# Designing a minibinder against a DeoR family regulator

The target is a DeoR family transcriptional regulator from Chlorobium limicola.

Target sequence: MAHQPAASGTPERTAREAILAEINTSGSISTKICVQRLGIPSATAKRQIAELVTAGLLEKEGAGRSTIYRFVSPDAN

Starting binder: DKKKKIKRLILIAFQIIDIIIDKDAERNERARKLKNKLEDIDDKIDKTDSSSGKSLDDLIRQLNELFDEIEELLDEYIAAKKKKKKD

Folding the sequences together gives this model.
């Protein structure tokens, strides 16, 4: 989520917010999109996405270079 | 547009809150309280005309405070899920 404290938020929180916003807008995201469209370093993107998948917020679809991530649907499970 | 951008952020917040409510019994009550507050602010923003800029700014300030609480809940949720995964 976005907010404006007296100091900037951490780069990882900023990356998380950008990733979630892109998924909301486009329906899915990939590490390629994080790097190419959002300017998020590859390692940061992979780490943030992995945390979100582990927490059950995102689900992985596809495999290899076709891998994308979407929000987990509360109603689907 | 400021109102449209904020409505997007609210939708993301609802998605996060709904997942936490569904998957985390420990944080369920906190998430439900935050959802109620978010619904209230969302409704007030919907009723605010964009020409009422001063009123919208006050609601945005309240919303940012609520977003801070939601981000704290999300941080705790993610940390808890990472700990369970390691165990």
């Amino acid at each position: 989520m976005a907010h404006q404290p007296a100091a900037s938020g951490t780069p990882e929180r900023t990356a998380r917010e950008a990733i979630l916003a892109e998924i909301n807008t486009s329906g899915s995201i990939s590490t390629k999109i994080c790097v190419q469209r959002l300017g998020i370093p590859s390692a940061t993107a992979k780490r943030q996405i992995a945390e979100l998948v582990t927490a059950g917020l995102l689900e992985k679809e596809g495999a290899g270079r076709s891998t994308i991530y979407r929000f987990v649907s509360p109603d689907a499970n | 547009d400021k109102k449209k951008k904020i409505k997007r952020l609210i939708l993301i917040a609802f998605q996060i809150i709904d997942i936490i409510i569904d998957k985390d019994a420990e944080r369920n009550e906190r998430a439900r309280k935050l959802k109620n507050k978010l619904e209230d602010i969302d409704d007030k923003i919907d009723k605010t005309d964009s020409s009422s800029g001063k009123s919208l700014d006050d609601l945005i300030r309240q919303l940012n405070e609520l977003f801070d609480e939601i981000e704290e809940l999300l941080d705790e949720y993610i940390a808890a899920k990472k700990k369970k995964k390691k165990d």

All structures and binding changes described here are computational predictions, not experimental observations.

## 1. L9R, D68N and E71K

Checked in silico, L9R with D68N and E71K looks like a downgrade from the starting design, which remains the baseline. Binder Leu9 and Glu71 originally rest against target Met1, and Glu71 forms salt bridges with target Arg13 and Arg16. The variant has no reliable pose. Reversing a charge beside those arginines may hurt, but the changes cannot be separated.

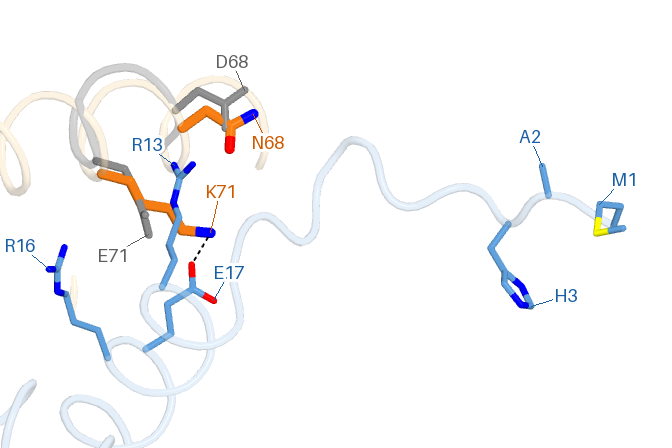
E71K and D68N near target Met1, His3, Arg13 and Arg16, with old side chains gray, new ones orange and target residues blue. These views use one predicted model apiece and draw its polar contacts as dashes; the text counts only contacts that most of the models share.

## 2. Q15E and D75K

Together, Q15E and D75K compromise predicted affinity. In the baseline, binder Gln15 lies against target Phe71, while binder Asp75 pairs with target Arg13 and Arg16. The variant cannot be placed confidently, and repulsion between the new lysine and these arginines is one possible cause.

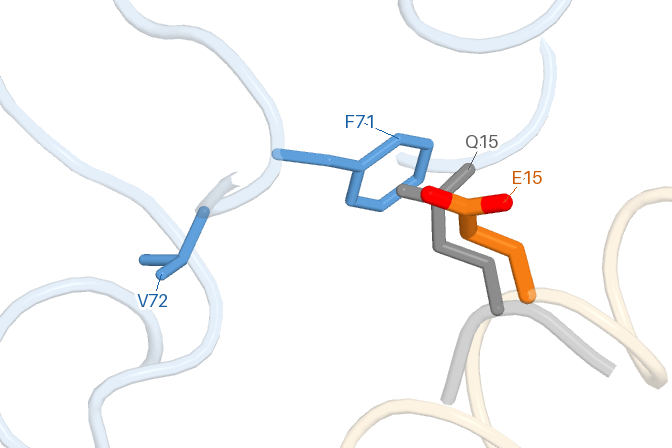
Q15E beside target Phe71 and Val72.

## 3. Q15Y, A25P and I78L

For Q15Y, A25P and I78L, the prediction is favorable, and this variant becomes the baseline. Binder Tyr15, in helix 1, keeps the contact with target Phe71, adds packing against Leu57, and hydrogen-bonds to the target backbone at Leu57 and Val72. Binder Leu78 still meets target Arg16 but trades Leu57 for Glu51, while binder Pro25 makes no lasting contact. Tyrosine's ring and hydroxyl offer a plausible explanation, though that change is not tested alone.

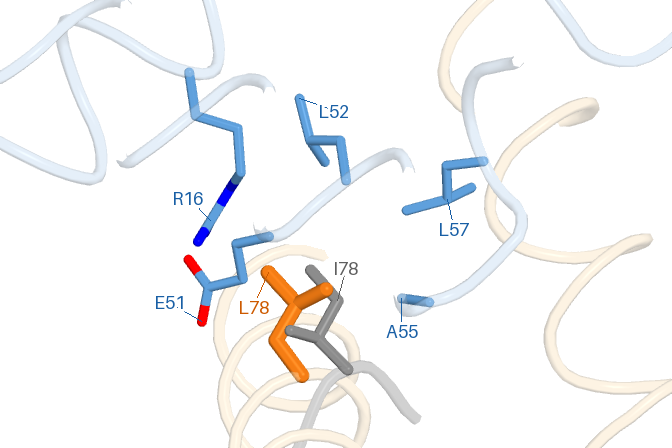
I78L among target Arg16, Glu51 and Leu57.

## 4. R8W and D75V

The R8W and D75V variant is predicted to be far less able to bind, and it has no dependable pose. Binder Arg8 only grazes target Asn24 and Thr25 in the baseline. Valine cannot reproduce the salt bridges of binder Asp75, but either change could be responsible.

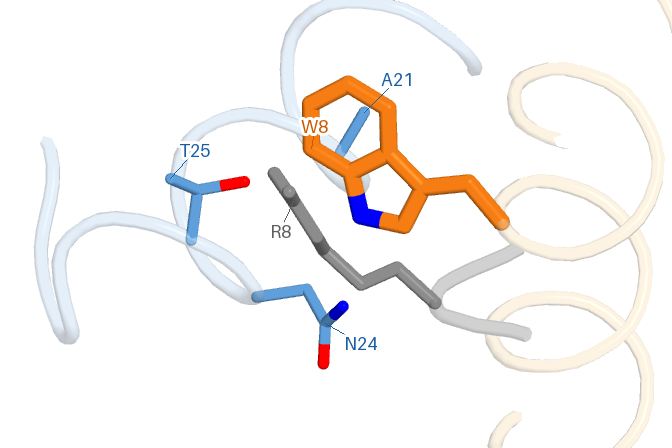
R8W near target Ala21, Asn24 and Thr25.

## 5. L11N and L78R

L11N with L78R seems to diminish predicted affinity sharply. Binder Leu11 scarcely reaches target Asn24, whereas binder Leu78 nestles against target Arg16 and Glu51. An arginine there might be crowded or repelled by Arg16, though no trustworthy pose confirms this.

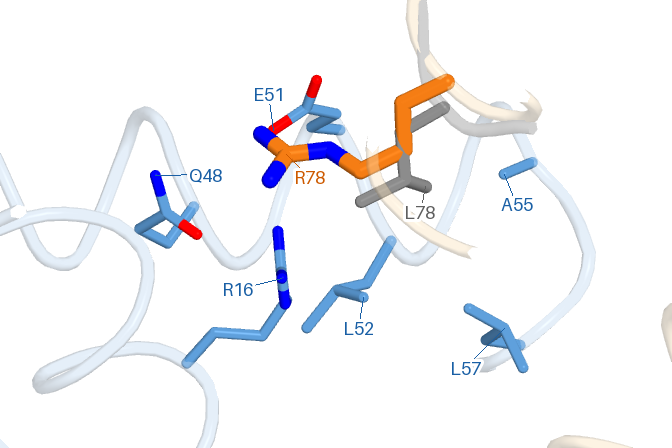
L78R laid onto the baseline pose, near target Arg16, Glu51 and Leu57.

## 6. R8Y

Modeling suggests that, upon R8Y, the binder loses much of its affinity, along with any clear pose. The faint contacts of binder Arg8 do not explain so large an effect. The result does caution against blaming variant 4 on D75V alone.

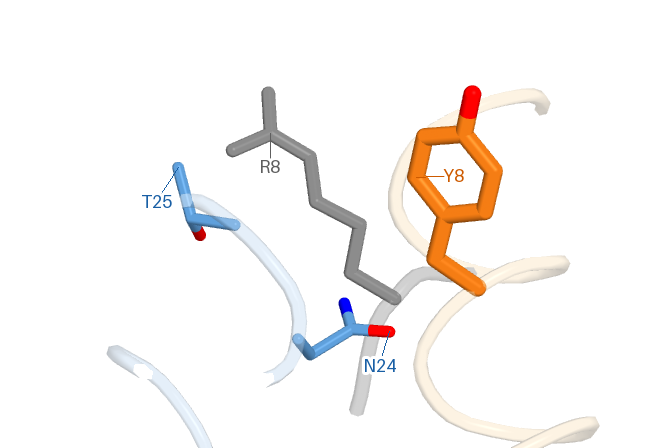
R8Y beside target Asn24 and Thr25.

## 7. D68G

Checked in silico, D68G looks like a major downgrade and leaves the pose uncertain. Binder Asp68 has no persistent target contact in the baseline, so lost contacts offer no explanation. Glycine's flexibility may destabilize helix 3.

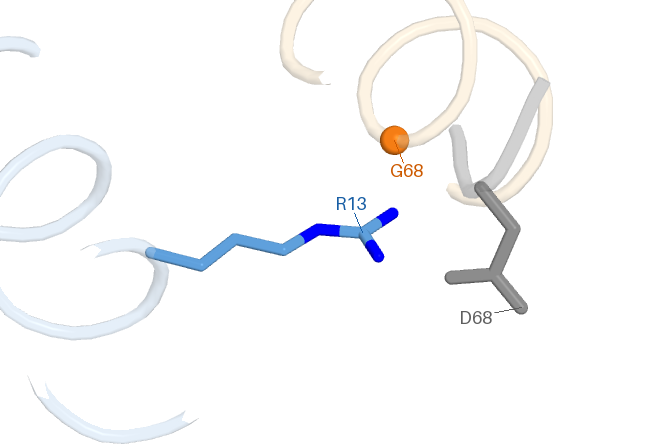
D68G near target Arg13.

## 8. I12L

The I12L change boosts predicted affinity and joins the baseline. Binder residue 12 keeps its packing against target Leu20 and Asn24 but exchanges Ala21 for Phe71. The backbone of binder Arg8 also gains a hydrogen bond to target Asn24. Leucine branches farther from the backbone than isoleucine, which may fit this largely nonpolar patch better.

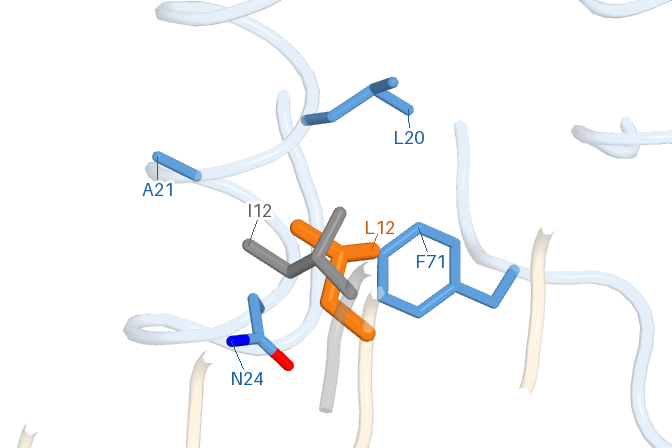
I12L among target Leu20, Ala21, Asn24 and Phe71.

## 9. I19V and K82R

For I19V with K82R, the computed verdict is favorable, and both are carried forward. Each preserves its contacts: binder Val19 touches target Leu57, and binder Arg82 keeps the salt bridge to target Glu51. Binder Lys23 now reaches target Gly56, suggesting a subtle settling of the interface that cannot be assigned to either change.

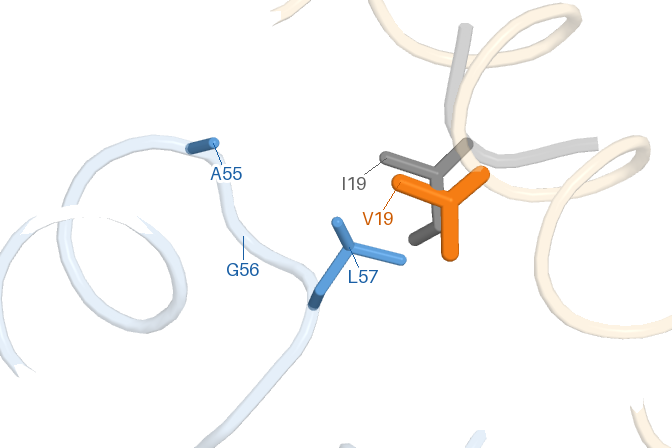
I19V beside target Ala55, Gly56 and Leu57.

## 10. E71F and E72D

The E71F and E72D variant is expected to be better able to bind, and it becomes the baseline. Binder Glu71 pairs with target Arg16 but also sits near the like-charged target Glu17. Phenylalanine gives up that salt bridge and packs against Glu17 without repulsion. Meanwhile, binder Asp72 forms a salt bridge with target Arg13 that its predecessor lacks. Moving the charge pairing along by one residue may be the benefit, although neither change is isolated.

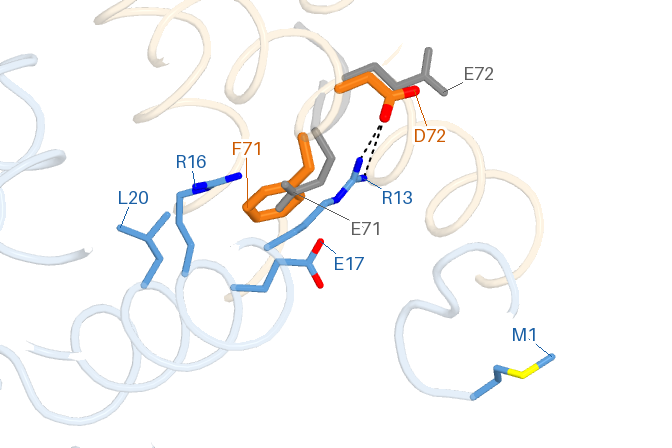
E71F and E72D near target Arg13, Arg16, Glu17 and Leu20.

## 11. L12K and D75N

L12K with D75N appears to diminish modeled affinity greatly, and no convincing pose emerges. Lysine brings a charge where binder Leu12 meets target Leu20 and Phe71, while asparagine removes the charge that pairs with target Arg13 and Arg16. Either could be costly.

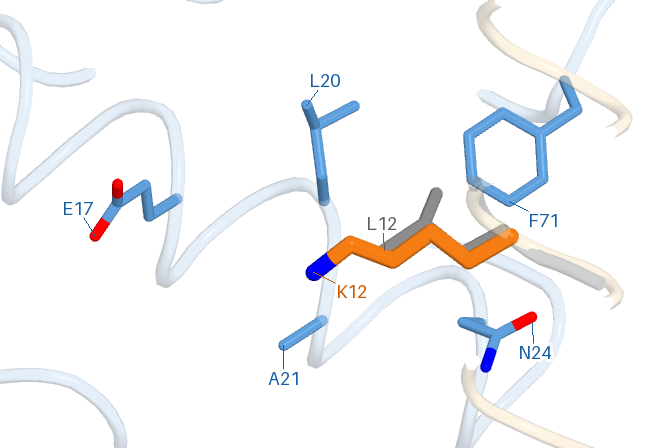
L12K among target Leu20, Asn24 and Phe71.

## 12. F71M and L74Y

Modeling suggests that, upon F71M and L74Y, the binder loses a great deal of affinity. In the baseline, binder Phe71 rests on target Glu17 and binder Leu74 on target Leu57. The variant's placement is uncertain, but tyrosine may be too bulky, or methionine may replace the ring poorly.

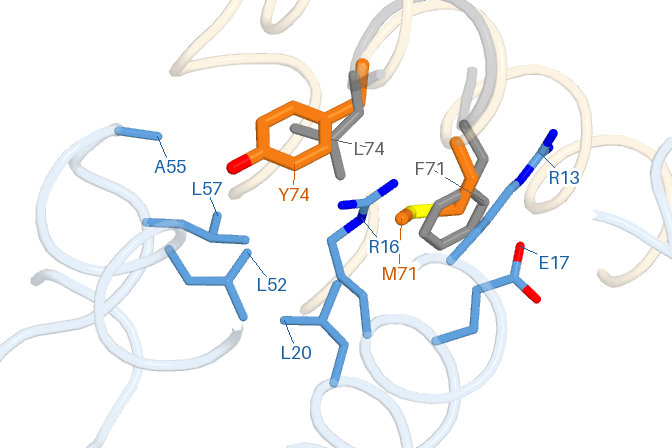
L74Y and F71M near target Arg16, Glu17, Leu20 and Leu57.

## 13. L78H

Checked in silico, L78H looks like a steep downgrade, with no reliable pose. Binder Leu78 fits against target Arg16, Glu51 and Leu52, where a polar ring probably packs less well. Here the change stands alone, and together with variant 5 it suggests that this position prefers an aliphatic side chain despite its charged neighbors.

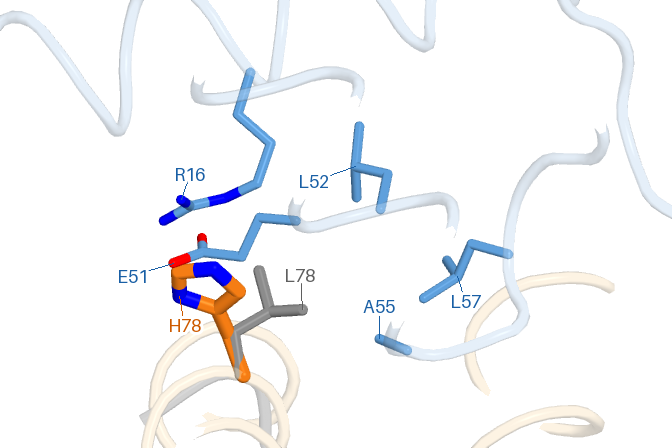
L78H laid onto the baseline pose, near target Arg16, Glu51 and Leu52.

## 14. I60R

The I60R change boosts computed affinity and enters the baseline. Neither side chain at binder position 60 holds a contact with the target. Elsewhere, binder Phe71 gains target Leu20, while binder Tyr77 and Leu78 lose target Leu57 and Leu52, respectively. These shifts do not clearly explain the gain.

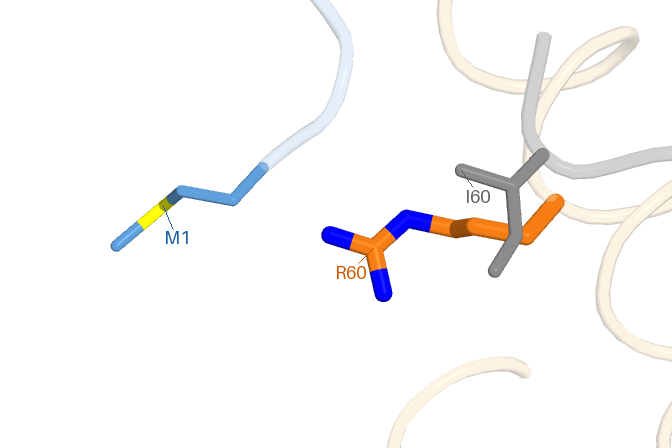
I60R shown with target Met1.

## 15. K23R, E69K and K81M

For K23R, E69K and K81M, the prediction is essentially no effect, so the baseline stays. Binder Arg23 only brushes target Gly56, where lysine packs, and binder position 69 remains without a stable partner. Binder Met81 touches target Ala55 as lysine does, suggesting that this contact needs no charge.

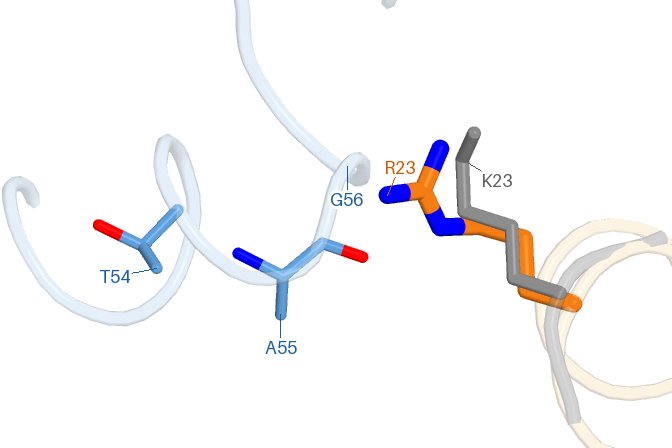
K23R beside target Thr54, Ala55 and Gly56.

## 16. I16V, V19A and D75L

The I16V, V19A and D75L variant is predicted to be much less able to bind, and its pose is unresolved. In the baseline, binder Ile16 lightly touches target Leu20 and Leu57, and binder Val19 rests on Leu57. Shrinking both may loosen the packing, while leucine cannot supply the salt bridges of binder Asp75.

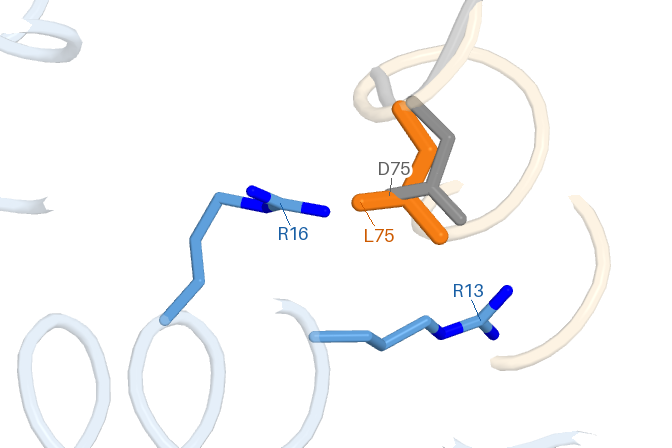
D75L laid onto the baseline pose, beside target Arg13 and Arg16.

## What this target wants from a binder

The best design is variant 14, predicted to bind far better than the start, with a confidently modeled interface. It carries I12L, Q15Y, I19V, A25P, I60R, E71F, E72D, I78L and K82R.

Final binder: DKKKKIKRLILLAFYIIDVIIDKDPERNERARKLKNKLEDIDDKIDKTDSSSGKSLDDLRRQLNELFDEIFDLLDEYLAAKRKKKKD

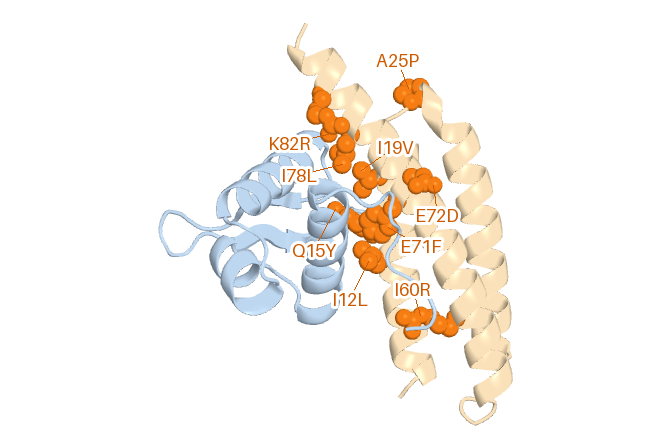
The final complex, with the target pale blue, the binder pale orange and side chains that differ from the start as orange spheres.

On binder helix 1, the predictions favor leucine at 12 against target Leu20 and Phe71, and a compact aliphatic residue at 19 against target Leu57. Binder Tyr15 and Arg8 combine packing with hydrogen bonds to the target backbone, the former at Leu57 and Val72 and the latter at Asn24.

On binder helix 3, they favor nonpolar Phe71, Leu74 and Leu78, with Tyr77 hydrogen-bonding to the backbone of target Ala55. Complementary charges accompany this packing: acids at binder positions 72 and 75 face the target's Arg13 and Arg16 patch, and a basic residue at 82 faces target Glu51.

The predictions disfavor aromatics at binder position 8, glycine at 68, and polar or charged residues at 78. Evidence from combined changes also argues, less directly, against a charge at 12, extra bulk at 74 and losing the acid at 75.